# Designing a minibinder for phage T4 gp25

The target is baseplate wedge protein gp25 from Enterobacteria phage T4.

Target sequence: ANINKLYSDIDPEMKMDWNKDVSRSLGLRSIKNSLLGIITTRKGSRPFDPEFGCDLSDQLFENMTPLTADTVERNIESAVRNYEPRIDKLAVNVIPVYDDYTLIVEIRFSVIDNPDDIEQIKLQLASSNRV

Starting binder: SLDLIFKPMRAAVKKYRNNEQILKNHLNGIAQVPISDEDFKEIEAVIKAEGKSEEVLKLLRELRKALRDFMNGKVSVDVLHDAIEKFMEEYYSQ

A model of the two together, with the target as the first chain:
């Protein structure tokens, strides 16, 4: 993109607002990438840090019960708090889709520099064994 | 501000410099933003818009190389630490 050309045509006050918006987007993207990495990494897959990630084994997806959501929510909350320090408020909601052997994971959070603004990521996790 | 990228990166490096693999885990998503070509162009644009000198941009590019090399196992954490301190000293002094 030709950001420098667009930027040069805008008055100074608009340039400062754009700059703050872009800076905020970059920081938030960094945090979202971190969260996705934590959630999608299975514990034990990193030999030198076996505690990194979440307990999302294929066995968990094959044996889902009404209590599975609570277990996954607690695992995600713990992993995020251990490995992503830039988050202030955190709420994890996990919805099992039993017929598809999948989990819908919704994470709502705020960033420490703007704790009243709630951000969200949502993803779907599935067993590698499902056909 | 870019504080959400560079300040946590510096803090993680200081805290975990004796265990490079744990440090890589804590740098997970933070490192992806300055390494990505598209995001890096945005970081450069933000720094230029803040009126920072060409020396800041030079140190940013050196930091990017050190970060990429560290995450790929090509350089030690000491190389990364040196690059981030040089960048942050110049960036925040202006």
């Amino acid at each position: 993109a030709n950001i420098n050309k667009l930027y040069s045509d805008i008055d100074p006050e608009m340039k400062m607002d754009w700059n703050k918006d872009v800076s905020r987007s970059l920081g938030l993207r960094s945090i979202k990438n971190s969260l996705l990495g934590i959630i999608t990494t299975r514990k034990g897959s990193r030999p030198f840090d076996p505690e990194f990630g979440c307990d999302l084994s294929d066995q968990l997806f094959e044996n889902m019960t009404p209590l599975t959501a609570d277990t996954v929510e607690r695992n995600i909350e713990s992993a995020v708090r251990n490995y992503e320090p830039r988050i202030d408020k955190l709420a994890v909601n996990v919805i099992p889709v039993y017929d598809d052997y999948t989990l819908i994971v919704e994470i709502r959070f705020s960033v420490i520099d703007n704790p009243d603004d709630i951000e969200q990521i949502k993803l779907q996790l599935a067993s590698s064994n499902r056909v | 501000s870019l504080d959400l990228i560079f300040k946590p990166m510096r803090a993680a490096v200081k805290k975990y410099r004796n265990n490079e693999q744990i440090l890589k885990n804590h740098l997970n998503g933070i490192a992806q933003v300055p390494i990505s070509d598209e995001d890096f162009k945005e970081i450069e644009a933000v720094i230029k818009a803040e009126g920072k000198s060409e020396e800041v941009l030079k140190l940013l590019r050196e930091l990017r190389k050190a970060l990429r090399d560290f995450m790929n196992g090509k350089v030690s954490v000491d190389v990364l630490h040196d690059a981030i301190e040089k960048f942050m000293e110049e960036y925040y002094s202006q």

Every structure here, like every gain, loss or neutral effect, is a computational estimate rather than a measurement.

## The helices facing gp25's Leu26 and Phe48

What happens when the binder takes on Ile5Asp/Asn25Met/Val46His/Glu50Gln? Predicted affinity decreases sharply. In the starting binder, Ile5 on helix 1 rests against the target's Leu26, and Val46 on helix 3 against the target's Val22. The variant has no reliable placement on gp25. Putting polar groups into these greasy contacts is a plausible cause, though no single mutation can be blamed.

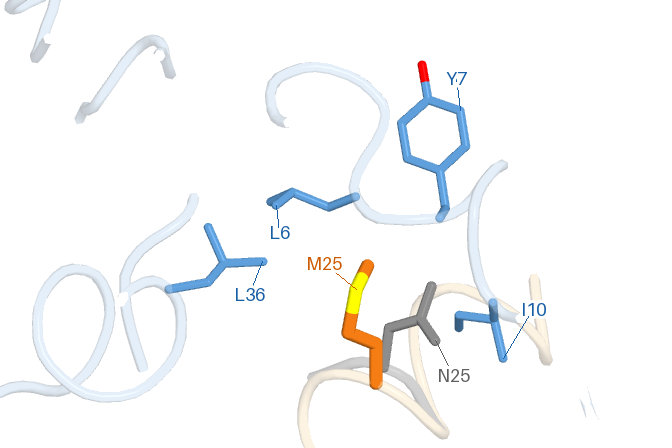
Asn25Met near target Leu6, Tyr7, Ile10 and Leu36, with the old binder overlaid on the new pose, the old side chain gray, the new one orange and target residues blue. These views use one predicted model apiece and draw its polar contacts as dashes; only those that persist from model to model count as bonds in the text.

How does the all-hydrophobic pair Ile5Val/Val33Met fare? It is far less likely to bind, by the model. Valine shortens the side chain that meets target Leu26, while methionine lengthens the helix 2 residue beside target Ser30. A gap or crowding could follow, but the new pose is too uncertain to tell.

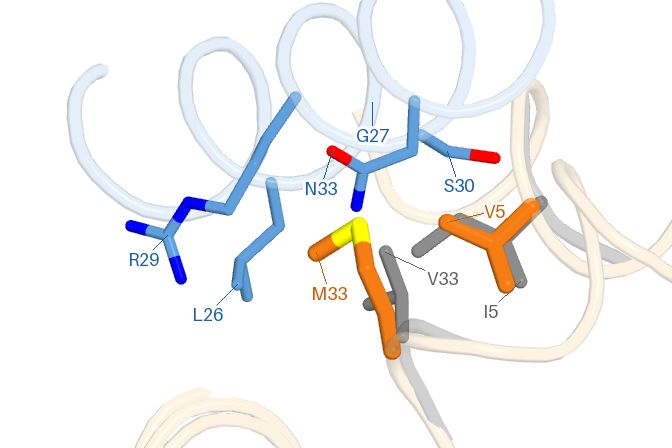
Val33Met and Ile5Val with target Leu26, Gly27, Arg29, Ser30 and Asn33.

What does Asn25Leu/Glu89Asp do? Predicted affinity holds about steady, so the starting design remains the current lead. Binder Asn25, on helix 2, hydrogen-bonds to target Arg46 and Asp49 and touches Phe52. Leucine gives up those bonds but keeps the neighbors and adds target Phe48, suggesting an even trade of polar bonding for nonpolar packing. Binder position 89 makes no lasting target contact.

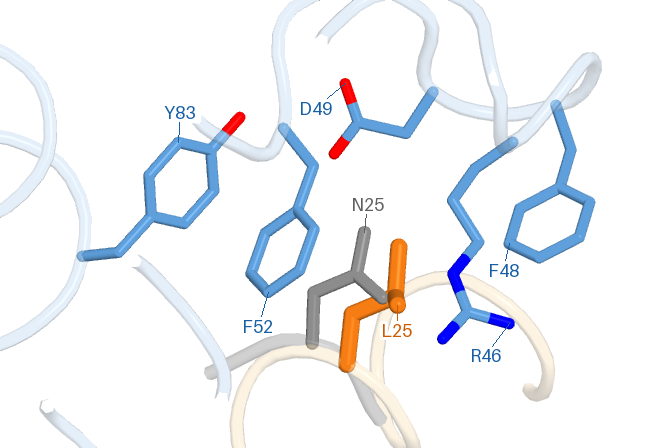
Asn25Leu among target Arg46, Phe48, Asp49, Phe52 and Tyr83.

Does Gln21Lys/Asn25Leu change the picture? It is predicted to be harmless but no improvement, and is set aside. Binder residue 21 leans on target Phe48 as either glutamine or lysine, and Leu25 again swaps hydrogen bonds for packing. New hydrogen bonds appear from binder Ser1 and Gln32 to target Ser23 and Asn33, respectively, without a net benefit.

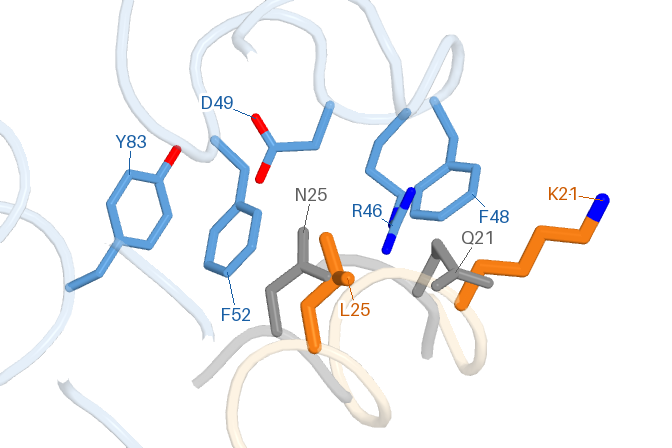
Asn25Leu and Gln21Lys beside target Arg46, Phe48, Asp49 and Phe52.

What comes of Leu4Phe/Val46Leu? The result is a large predicted loss. Binder Leu4 ordinarily nestles among target Gly27, Val111 and Asp113, with a backbone hydrogen bond to Arg86, while binder Val46 meets target Val22. The variant finds no convincing pose. Both replacements are hydrophobic but larger, so size or shape may be the problem.

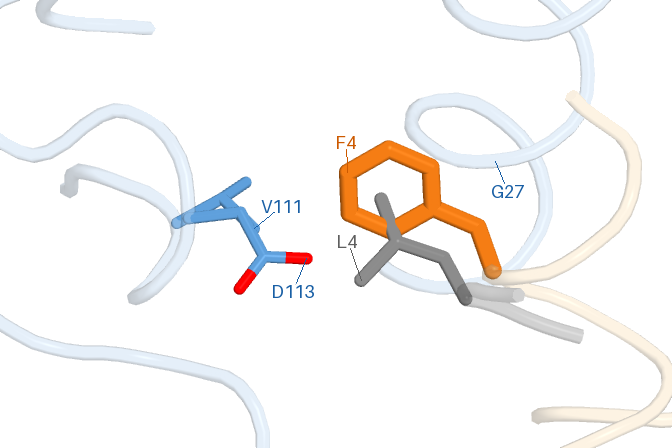
Leu4Phe with target Gly27, Val111 and Asp113.

And Asn18Asp/Gln21Lys? Predicted affinity increases, and this variant becomes the current lead. The contacts do not explain why: binder residue 18 lies in a loop with no stable target contact, and Lys21 touches target Phe48 as glutamine did. The new opposite charges might stabilize the start of helix 2, but neither mutation is tested alone.

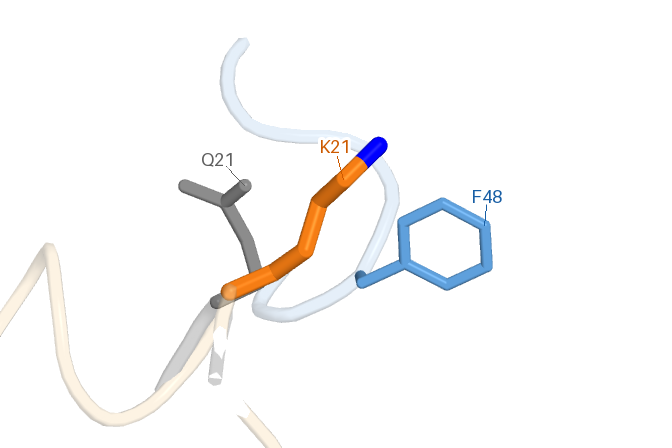
Gln21Lys next to target Phe48.

## Around gp25's Arg86, Arg46 and Val22

How does the binder respond to Leu2Ser/Pro8Glu/Asn28Gln/Gly29His? It is expected to be a much weaker binder, with no dependable pose. In the current lead, Leu2 touches target Ser23 and Pro8 lies against target Arg86, and both are replaced by polar residues. Binder Gly29 only grazes target Ser30, Asn33 and Ser34, yet there may be too little space there for a histidine ring.

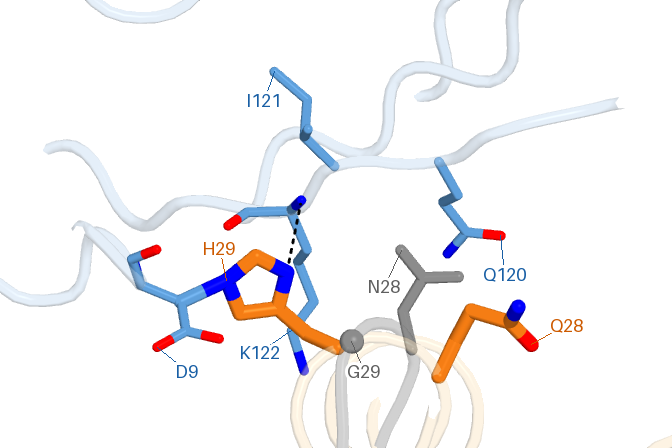
Gly29His and Asn28Gln near target Asp9, Gln120, Ile121 and Lys122, with the old binder overlaid on the new pose.

What is the effect of Lys21Gln/Asn25Leu/Lys65Asp/Glu89Asp? The set is predicted to be harmful. Gln21 still meets target Phe48, but Leu25 reaches only target Arg46 and Phe52, without asparagine's hydrogen bonds, and binder Ile22 slips off target Asp49. This thinner patch may account for the drop, as might the loss of lysine at 21. Binder positions 65 and 89 stay outside the interface.

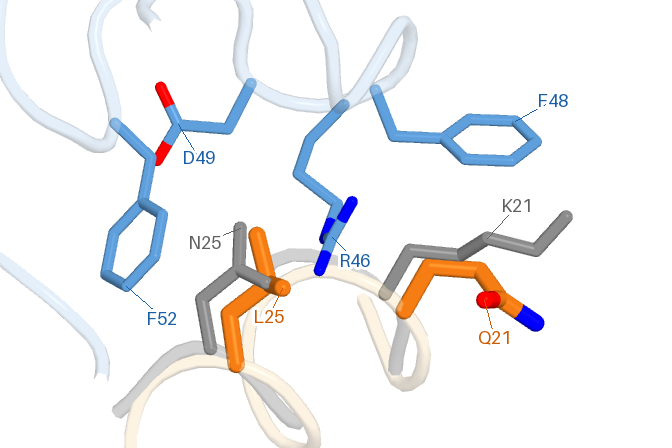
Asn25Leu and Lys21Gln with target Arg46, Phe48, Asp49 and Phe52.

Where does Asn25Leu/Val46Glu take the design? Predicted affinity falls steeply, and the binder's placement becomes uncertain. Val46 in the current lead sits against target Asn19 and Val22. Since Leu25 is tolerated in some other variants, the likelier culprit is glutamate, whose charge is costly to bury against a valine.

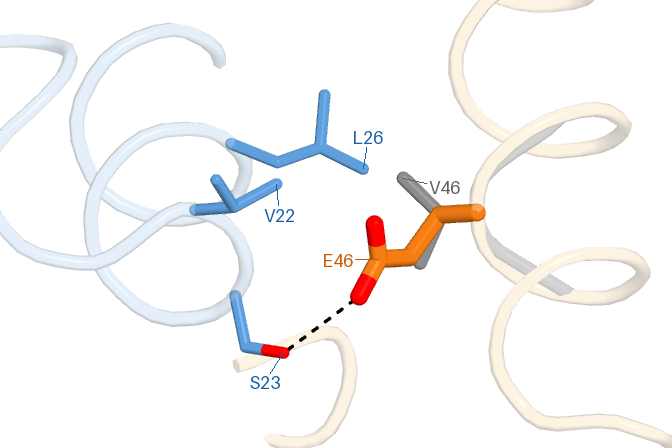
Val46Glu near target Val22, Ser23 and Leu26, with the old binder overlaid on the new pose.

What about Leu4Tyr/Pro8Tyr, both on helix 1? By the model, this variant is far less likely to bind, and no trustworthy pose emerges. The original leucine and proline both engage target Arg86, and tyrosine rings may be too bulky to take their places. This echoes the variant with Phe4, although neither isolates position 4.

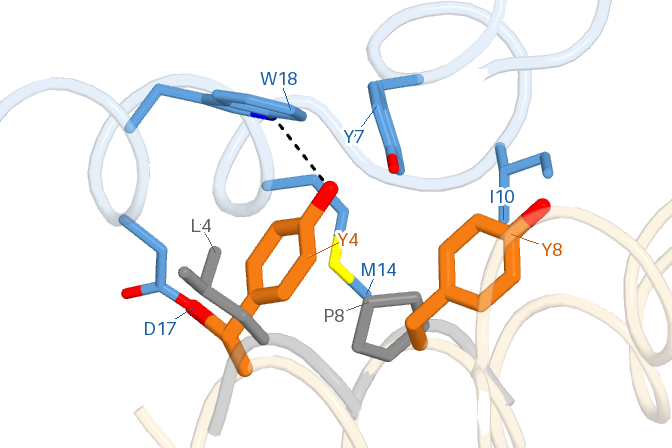
Leu4Tyr and Pro8Tyr near target Tyr7, Ile10, Met14, Asp17 and Trp18, with the old binder overlaid on the new pose.

## Helix 3 and gp25's Asn19 and Arg29

What does Pro34Met/Ala49Ser bring? It gives a predicted gain, and both mutations join the current lead. Where Ala49 simply touches target Asn19, serine hydrogen-bonds to it and also contacts Trp18. Binder Val46 gains a backbone hydrogen bond to the same asparagine, while binder Asp39 leaves target Leu26. Met34 has no steady partner on the target, but replacing a proline could ease helix 2, so the credit may be shared.

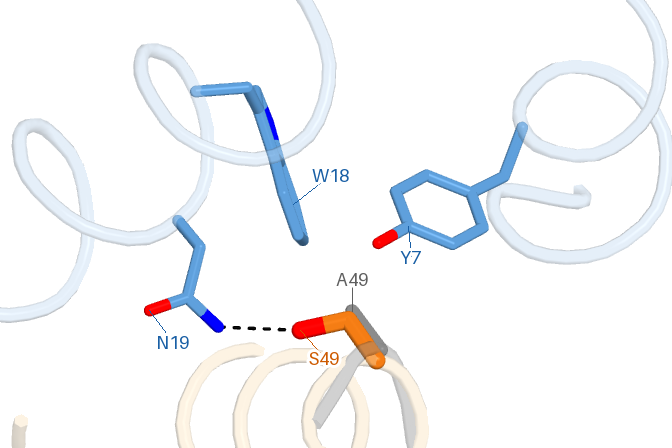
Ala49Ser with target Tyr7, Trp18 and Asn19.

How does Gly29Ser/Asp39Trp compare? Predicted affinity decreases. Ser29 hydrogen-bonds to target Glu84 and Arg86, and Trp39 spreads over target Leu26, Arg29, Ser30 and Asn33, but aspartate's salt bridge to Arg29 is gone. The pose also shifts, separating binder Ile5 from target Leu26 and binder Lys21 from target Phe48. The new contacts apparently fail to repay those lost.

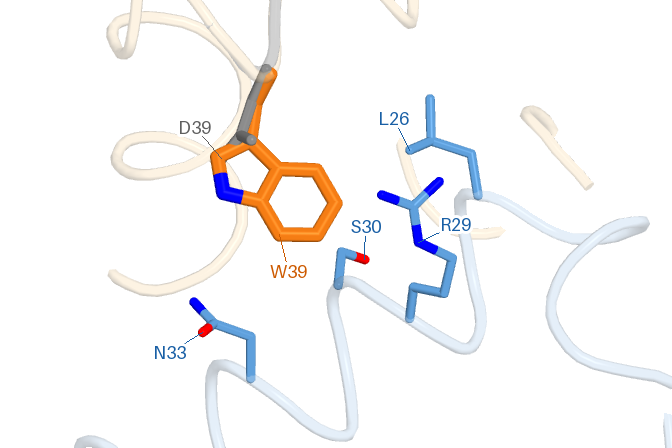
Asp39Trp with target Leu26, Arg29, Ser30 and Asn33, the old binder overlaid on the new pose.

What follows from Lys21Leu/Ile43Phe/Ser49Trp/Glu50Tyr? This variant is expected to be a weaker binder. Leu21 and Phe43 keep their respective target partners, Phe48 and Leu26. Trp49 covers target Trp18 and Asn19, but the hydrogen bonds from binder positions 49 and 46 to Asn19 disappear. Tyr50 supplies a new one, which seems insufficient to offset the combined changes.

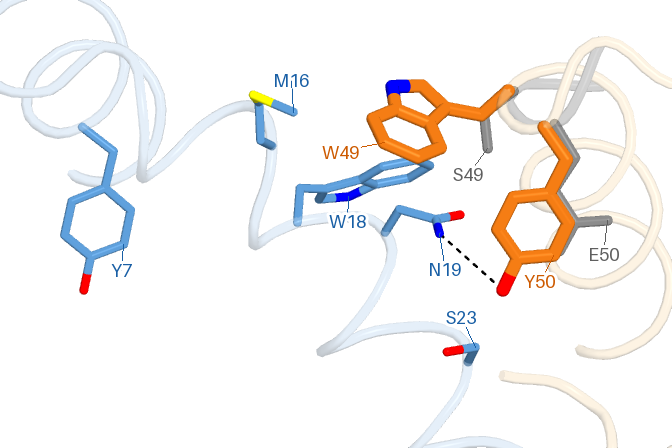
Ser49Trp and Glu50Tyr with target Tyr7, Met16, Trp18, Asn19 and Ser23.

## The patch at gp25's Asp49 and the binder's outer positions

How does Ile5Leu/Lys7Ile/Asn25Leu/Lys65Asp turn out? It yields a slight predicted gain and becomes the current lead. Leu5 preserves the contact with target Leu26. Leu25 loses asparagine's hydrogen bonds but fits against target Arg46, Phe48, Asp49 and Phe52. Binder positions 7 and 65 lack stable target contacts. Given leucine's mixed showing at 25, the benefit cannot be pinned on it.

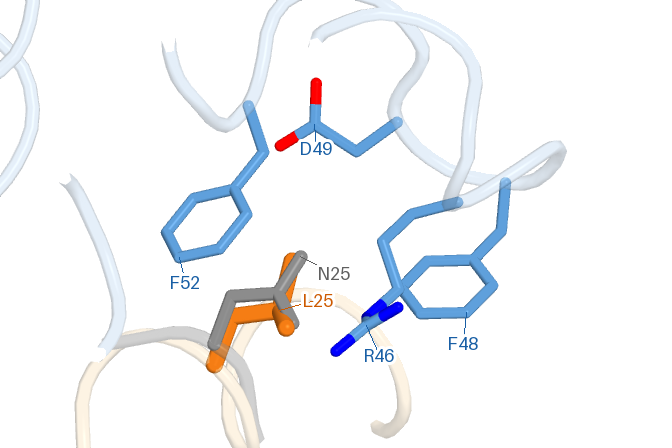
Asn25Leu amid target Arg46, Phe48, Asp49 and Phe52.

Does Asn72Glu/His81Phe, on helices 4 and 5, matter? Predicted affinity is essentially unchanged, and the current lead stays. Neither position engages gp25 before or after. Binder Leu25 loses touch with target Arg46, at no evident cost.

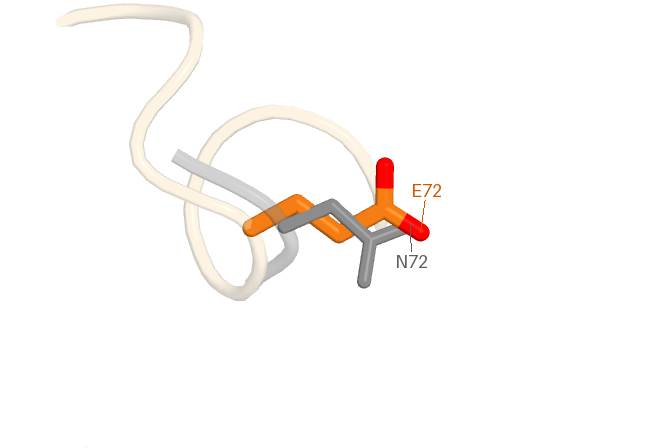
Asn72Glu, with no target residue near enough to draw.

What of Lys58Glu/Leu80Phe, on the same helices? The pair is predicted to be neutral and is not kept. Both positions lie off the interface. Elsewhere, binder Leu2 picks up target Leu26 and binder Ala45 picks up target Trp18, while Leu25 again lets go of target Arg46.

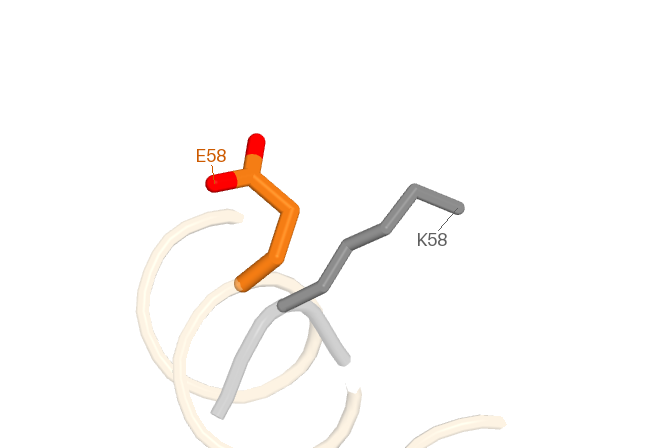
Lys58Glu, with no target residue within drawing distance.

And how does Ile22Met/Ala45Leu do? It is about as likely to bind as the current lead, by the model, and is not adopted. Binder residue 22 trades target Asp49 for Tyr83, Leu45 merely brushes target Asn4 and Trp18, and binder Leu25 loses target Phe48. The contacts appear to be rearranged rather than improved.

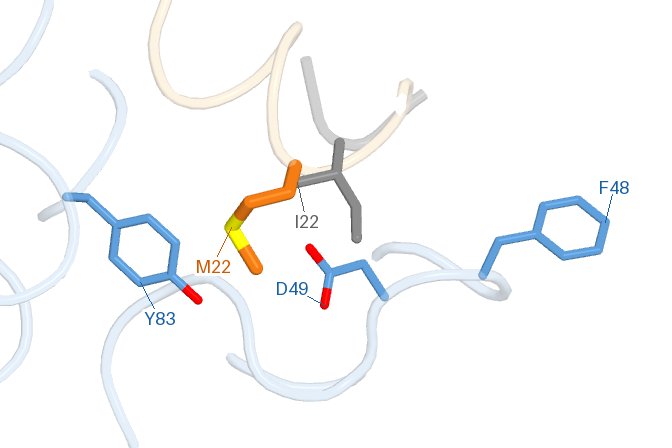
Ile22Met with target Phe48, Asp49 and Tyr83.

## The interface as a whole

The best design carries Ile5Leu/Lys7Ile/Asn18Asp/Gln21Lys/Asn25Leu/Pro34Met/Ala49Ser/Lys65Asp. It is expected to be a much stronger binder than the starting design, though confidence in its modelled interface is only moderate.

Final binder: SLDLLFIPMRAAVKKYRDNEKILKLHLNGIAQVMISDEDFKEIEAVIKSEGKSEEVLKLLRELRDALRDFMNGKVSVDVLHDAIEKFMEEYYSQ

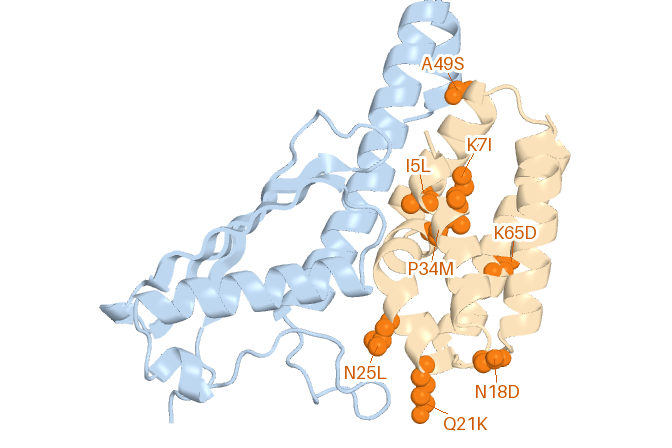
The final complex, with the target pale blue, the binder pale orange and side chains that differ from the start as orange spheres.

The predictions favor modestly sized hydrophobic side chains on helices 1 and 3: Leu4 against target Gly27 and Val111, Pro8 against target Arg86, leucine or isoleucine at 5 alongside Ile43 on target Leu26, and Val46 on target Val22. On helix 2, they favor Lys21 beside target Phe48, in company with binder Asp18. Position 25 can serve the target's Arg46 to Phe52 loop through asparagine's hydrogen bonds or leucine's packing, depending on the accompanying mutations.

The favored polar contacts are acidic Asp39 and Glu42, paired with target Arg29, and a small hydrogen-bonding serine at 49 for target Asn19. The predictions argue against aromatic rings at binder positions 4 and 8, aspartate or valine at 5, larger or charged residues at 46, anything bigger than glycine at 29, and tryptophan at 39 or 49, though each warning comes from variants with several mutations at once.